Scientist: The target is the immunity protein Imm1 from Micromonosporaceae, with this sequence: MSYIVSWDGPSAEEPDRGNEVPVSTAQELDLVLDRVNAQAAAENLPYAVQIHQPGRHGAIMIGIGHPERSFVDWLDRSQPHGSGNRYATDPDLPPVSEAIAFDFYGDWTEMPPERTRISPERAREAAREYLHTGQQPSLAWVAG

The starting minibinder is: RRYKEHMIIRDKDGDEWAILYTTDVVEDGETKPEYLALTINGSSGEPEVIIITAETFKNDFEVV

Here is the predicted structure of the unmutated complex.
């Protein structure tokens, strides 16, 4: 079953639209995330990237493009008003001293330092796990 | 940097959200939208991203 990867990077045909790319394998996912990383470097701005399956209750959102930090949010539409949402944290990774901004579909939003206590490598591993299982990844989650 | 114009919605508490992304979901043969929304002026002061179903949107939000 295909997953959809979406983020707001340059689109040659429709500059006011973001990107929406179907993926089915971890290799396809990694190629798309490498593309996002390249766009982030070119724009000097990391992106929030959503990975989801239409019709499923959960989705994952991750930060791509900052060399040292990311974020991982689990979004659960089965619970009202975001009450099922969680964010991941790595207890061994301290909060950054300055908030990192990510592009959320055209909105440049600073993430609180406690929300970016996860490495890009672990965020991508979580995305691959989500693709393989269709379920919330095995991370340390905090209500958020 | 590039900003898109987003539709702004308001919940019953008066908090405002920007609709960042819309996807179509098929349930029981019907196609319905789902919305990814980001707080703009939330009471906590921290960014929050949620998924809003078509039913929740109809019942709990209004377009600003």
């Amino acid at each position: 079953m295909s997953y959809i990867v979406s983020w707001d990077g340059p689109s040659a045909e429709e500059p006011d639209r973001g990107n929406e790319v179907p993926v089915s394998t971890a290799q396809e996912l990694d190629l798309v995330l490498d593309r996002v990383n390249a766009q982030a470097a070119a724009e000097n701005l990391p992106y929030a990237v959503q990975i989801h399956q239409p019709g499923r209750h959960g989705a994952i959102m991750i930060g791509i493009g900052h060399p040292e930090r990311s974020f991982v949010d689990w979004l659960d539409r089965s619970q009202p008003h975001g009450s099922g949402n969680r964010y991941a944290t790595d207890p061994d990774l301290p909060p950054v001293s300055e908030a990192i901004a990510f592009d959320f579909y055209g909105d440049w939003t600073e993430m609180p330092p406690e929300r970016t206590r996860i490495s890009p490598e672990r965020a991508r591993e979580a995305a691959r796990e989500y693709l393989h299982t269709g379920q919330q990844p095995s991370l340390a989650w905090v209500a958020g | 940097r590039r900003y898109k114009e987003h539709m702004i919605i308001r919940d019953k508490d008066g908090d405002e959200w920007a609709i960042l992304y819309t996807t179509d979901v098929v349930e029981d043969g019907e196609t319905k939208p789902e919305y990814l929304a980001l707080t703009i002026n939330g009471s906590s002061g921290e960014p929050e991203v949620i998924i809003i179903t078509a039913e929740t949107f109809k019942n709990d939000f209004e377009v600003v």

Colleague: All structures and binding changes here are computational predictions, not observations.

Scientist: What does the first trial, V49Q, do?

Colleague: Binder V49, in strand 4, rests against target F104, and its backbone hydrogen-bonds to target N85. The variant ranks far lower than the starting design, with no reliable binding arrangement predicted. A polar amide probably suits this hydrophobic contact poorly.

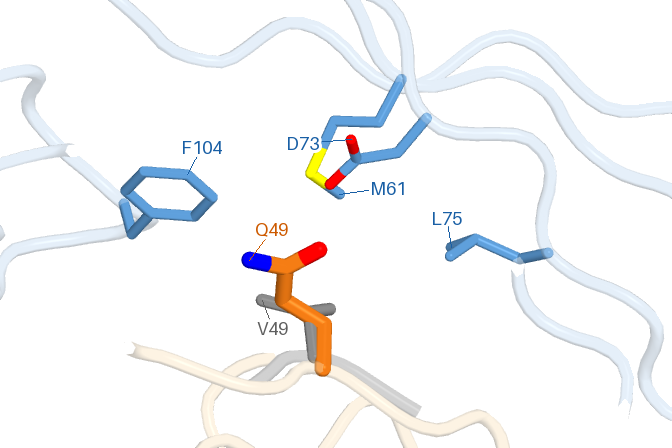
V49Q beside target M61, L75 and F104, with the old side chain gray, the new one orange and target residues blue. In every panel, a dashed line is a polar contact in that particular model; some don't hold up in repeat predictions, and the text doesn't count them.

Scientist: And E34L, in binder strand 3?

Colleague: The glutamate lies against target R77 and forms a salt bridge with it. Leucine is computed to be strongly unfavorable, and the binder's placement becomes uncertain. The likely cost is losing the negative charge that pairs with the arginine.

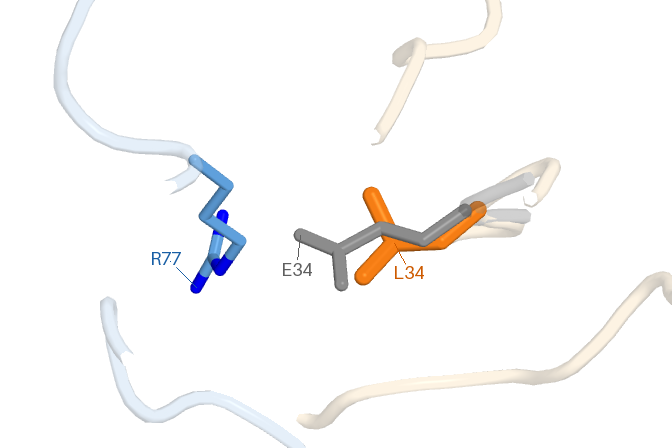
E34L laid onto the earlier design's pose, with target R77.

Scientist: What about L20R?

Colleague: From strand 2, binder L20 contacts target F104 and Y105. Arginine ranks far lower and yields no dependable complex. Pushing a charge against these aromatic rings probably costs too much in lost hydration.

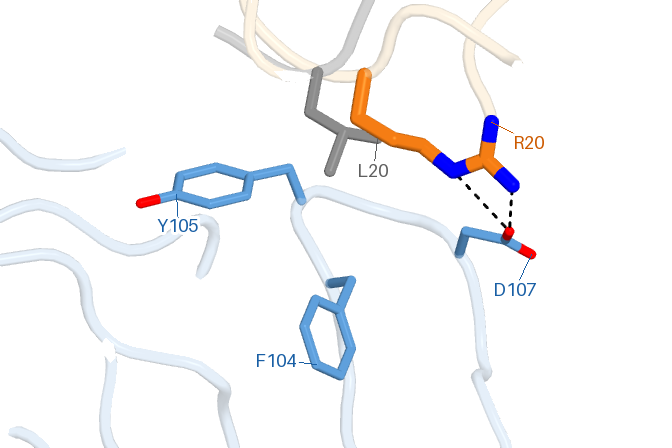
L20R with target F104, Y105 and D107.

Scientist: How does E46D fare?

Colleague: This binder loop glutamate touches target P112 and forms a salt bridge with target R115, but also sits near the target's negative E114. Aspartate ranks about the same, so it is not kept. Only the proline contact remains, and perhaps the lost attraction and lost repulsion offset each other.

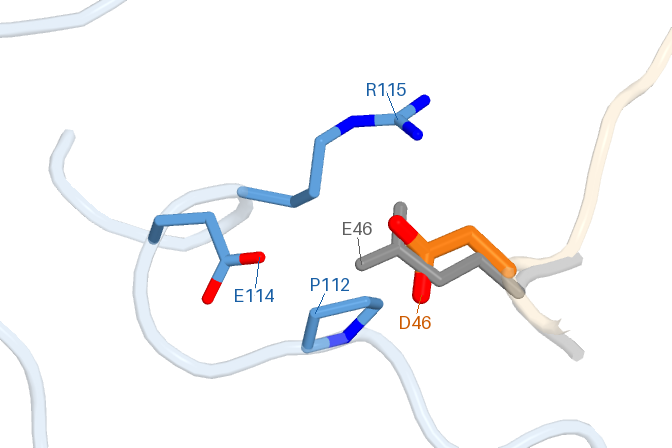
E46D with target P112, E114 and R115.

Scientist: What happens with L38Y?

Colleague: Binder L38, in strand 3, sits against target D107. Tyrosine is computed to be highly unfavorable. There is no trustworthy arrangement to inspect, but its larger, rigid ring may not fit the space.

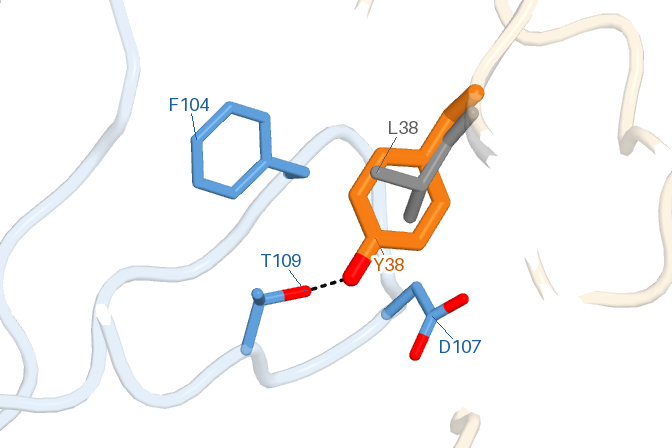
L38Y with target F104, D107 and T109.

Scientist: Back at binder position 46, what does E46L do?

Colleague: It replaces the same glutamate beside target P112, E114 and R115, and the ranking is essentially unchanged. Leucine only grazes the proline. With both substitutions tolerated, that salt bridge seems dispensable, though the glutamate stays.

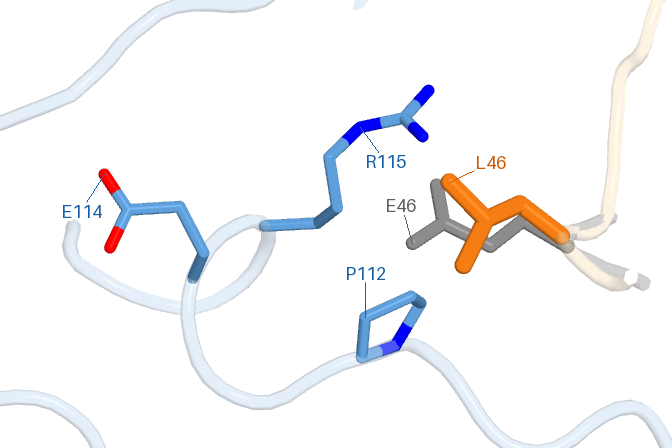
E46L with target P112, E114 and R115.

Scientist: And Y3R?

Colleague: Binder Y3, in the N-terminal loop, leans on target G106 and W108. Arginine ranks higher, so this variant becomes the parent sequence, the one that further substitutions build on. The arginine hardly touches either residue. Elsewhere, binder P47 gains a backbone hydrogen bond to target R115, while binder H6 loses its packing against target Y105. The binder may settle a little differently, but the local contacts don't explain the gain.

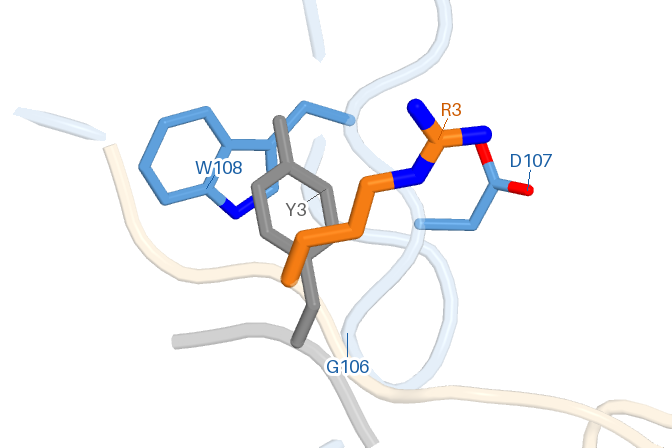
Y3R with target G106, D107 and W108.

Scientist: What about R1K, in the same loop?

Colleague: Binder R1 lies against target W108. Lysine ranks about level with the parent sequence and is not adopted. It keeps that contact and adds a backbone-to-backbone hydrogen bond with the tryptophan, while binder T23 loses contact with target H52. Either long, positive side chain seems to serve.

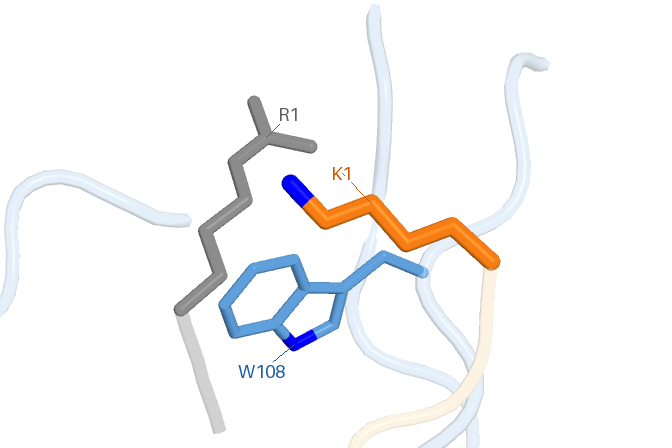
R1K with target W108, the old binder laid onto the new pose.

Scientist: How does I51M compare?

Colleague: Binder I51, in strand 4, contacts target L75 and R77. Methionine is computed to be unfavorable. It keeps both contacts and also reaches target A59, but binder T23 and V25 lose their contacts with target H52 and P54, respectively. The longer side chain may nudge the binder's sheet out of position.

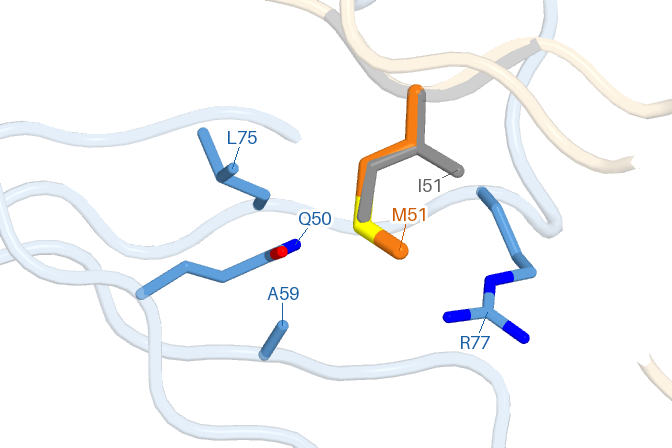
I51M with target A59, L75 and R77.

Scientist: What does the E34W trial show?

Colleague: It replaces the binder glutamate paired with target R77, and it ranks far lower than the parent sequence. Tryptophan spreads across target G55, R56 and R77, but cannot form the salt bridge. Together with E34L, this suggests that nonpolar surface is no replacement for the charge.

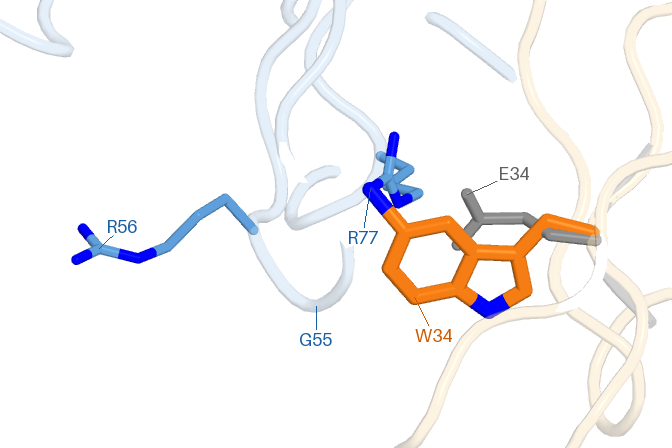
E34W with target G55, R56 and R77.

Scientist: And H6L?

Colleague: This binder loop histidine hydrogen-bonds to the backbone of target Y105. Leucine is computed to be strongly unfavorable and makes no persistent target contact. Binder K4 also loses its backbone hydrogen bond with target G106, and binder T23 and V25 lose target H52 and P54, although binder R1 gains a backbone bond with target W108. The histidine probably helps position the loop.

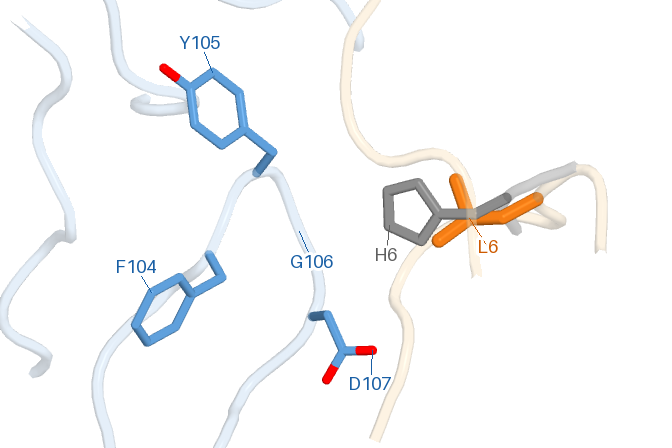
H6L with target F104, Y105, G106 and D107.

Scientist: What comes of D24R?

Colleague: Binder D24, in strand 2, only brushes target R17 and P54. Reversing its charge makes little difference to the ranking, and the parent sequence stands. The new arginine sits near the similarly charged target R17, where water may soften the repulsion.

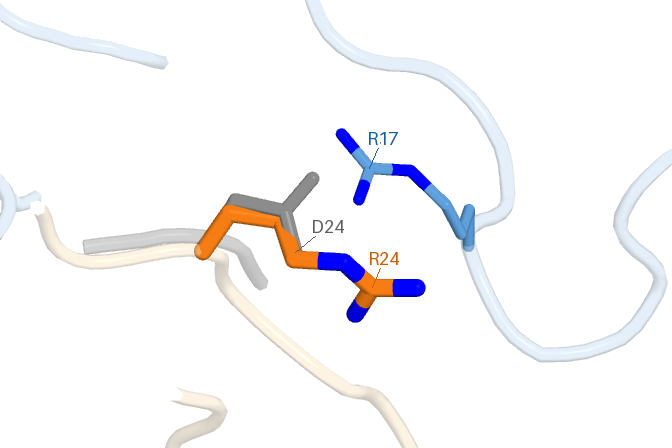
D24R with target R17.

Scientist: How about F61L?

Colleague: Binder F61, in a loop near the C-terminus, rests on target H81. Leucine ranks lower. It has no stable target contact, and binder D60 loses both its hydrogen bond and its packing with that histidine. New salt bridges from binder R1 to target D8, E43 and D103 don't make up for it. The aromatic ring likely holds this end of the binder against the target.

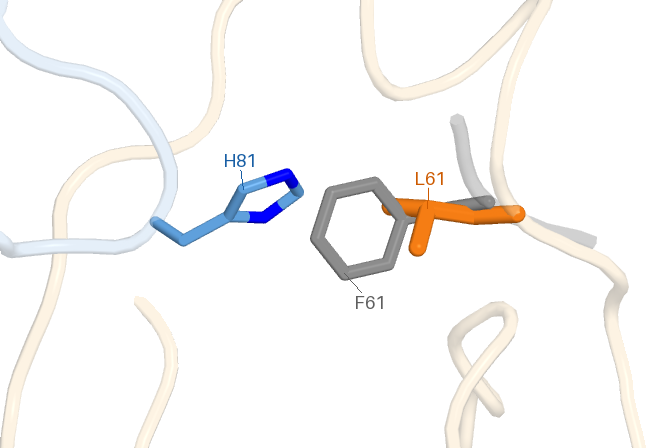
F61L with target H81.

Scientist: What does H6R do?

Colleague: It again replaces the binder histidine bonded to the backbone of target Y105. The variant ranks far lower. Arginine keeps that hydrogen bond, so the bond alone is evidently not enough. As with leucine, binder K4 loses its backbone bond with target G106, and binder T23 loses target H52. Histidine's compact, flat shape may be what supports the surrounding contacts.

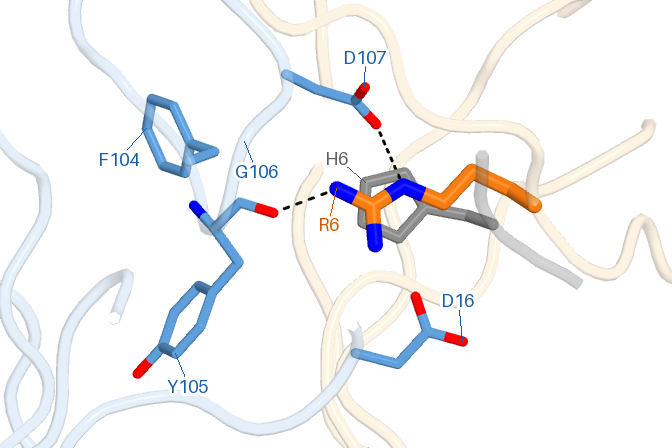
H6R with target D16, Y105 and G106.

Scientist: And L20I?

Colleague: This is the binder leucine against target F104 and Y105. Isoleucine is computed to be favorable and joins Y3R in the parent sequence. It keeps both aromatic contacts. Binder H6 gains packing against target P15 and Y105, and binder T22 against target D16, while binder L36 loses target M61. Unlike arginine, isoleucine keeps the site hydrophobic, and its beta-branched shape suits a strand, which may seat the neighbors better.

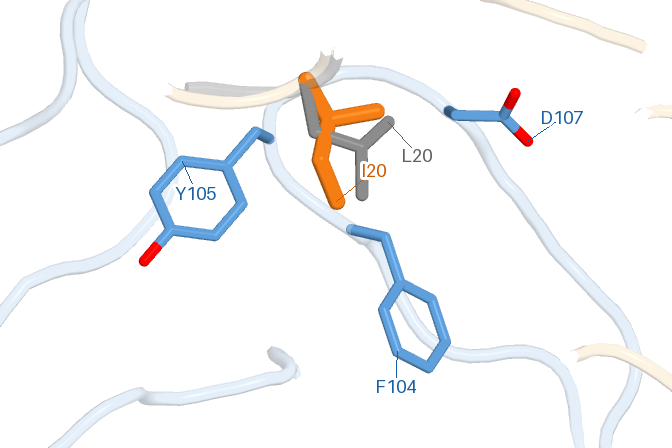
L20I with target F104, Y105 and D107.

Scientist: What about I19F, next door?

Colleague: Binder I19 makes only glancing contact with target D16. Phenylalanine ranks lower than the parent sequence. Its contact is just as faint, while binder H6 loses its packing against target Y105 and binder V49 loses target L75. The effect looks indirect, perhaps through the bulky ring disturbing the binder's own fold.

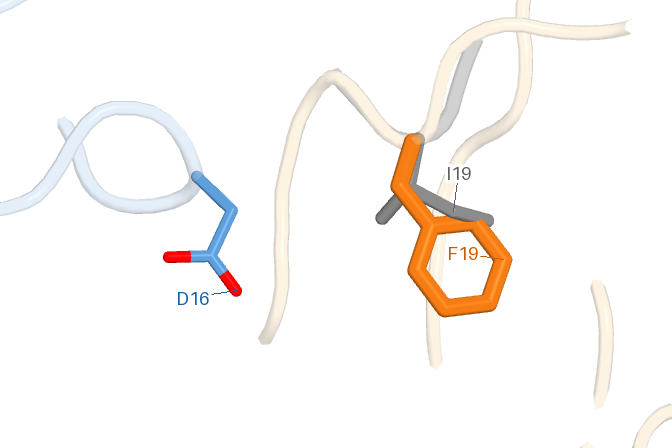
I19F with target D16.

Scientist: How does T22I fare?

Colleague: Binder T22, in strand 2, nestles against target D16, hydrogen-bonding to it through both side chain and backbone, and also has a backbone hydrogen bond to target R17. Isoleucine is computed to be unfavorable. Only the packing and backbone bond with the aspartate survive. Binder K4 also loses a hydrogen bond to target S11, and binder H6 and P47 lose packing against target Y105 and M111. Both side chains are beta-branched, so the missing hydroxyl is the likely cause.

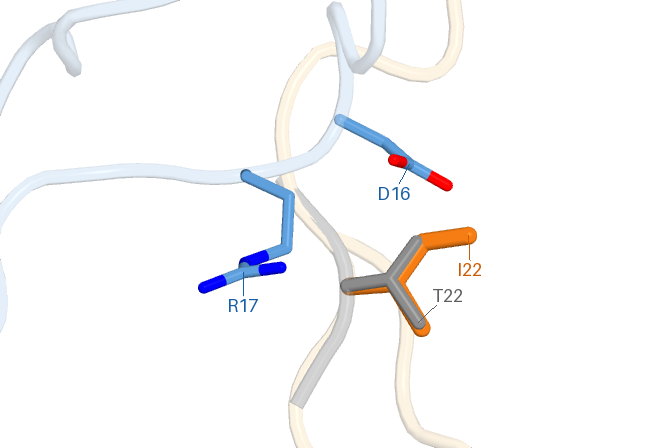
T22I with target D16 and R17.

Scientist: Which design is best overall?

Colleague: The one carrying Y3R and L20I, which ranks far higher than the start and has a confidently predicted interface: RRRKEHMIIRDKDGDEWAIIYTTDVVEDGETKPEYLALTINGSSGEPEVIIITAETFKNDFEVV

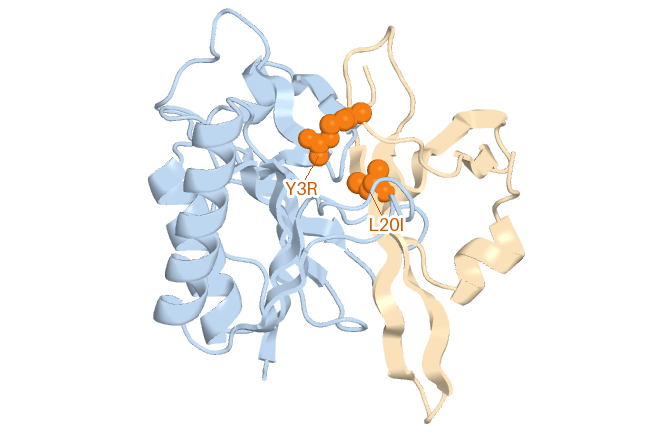
The whole final complex, with the target pale blue, the binder pale orange and the side chains changed by Y3R and L20I as orange spheres.

Scientist: So what does this target want from a binder?

Colleague: The predictions favor medium-sized aliphatic side chains at the center: binder I20, L38 and V49 around target F104, and binder I51 against target L75. Around them, they favor specific partners: binder E34 as the acid for target R77, binder H6 for target Y105, the hydroxyl of binder T22 for target D16, and the ring of binder F61 for target H81. Arginine is preferred to tyrosine at binder position 3, for unclear reasons, while binder positions 1, 24 and 46 tolerate the substitutions tried.

They disfavor putting charge, polarity or extra length into the hydrophobic center, placing a bulky ring at binder position 19, and trading those specific polar partners for hydrophobic residues, even when the new side chain touches more of the target.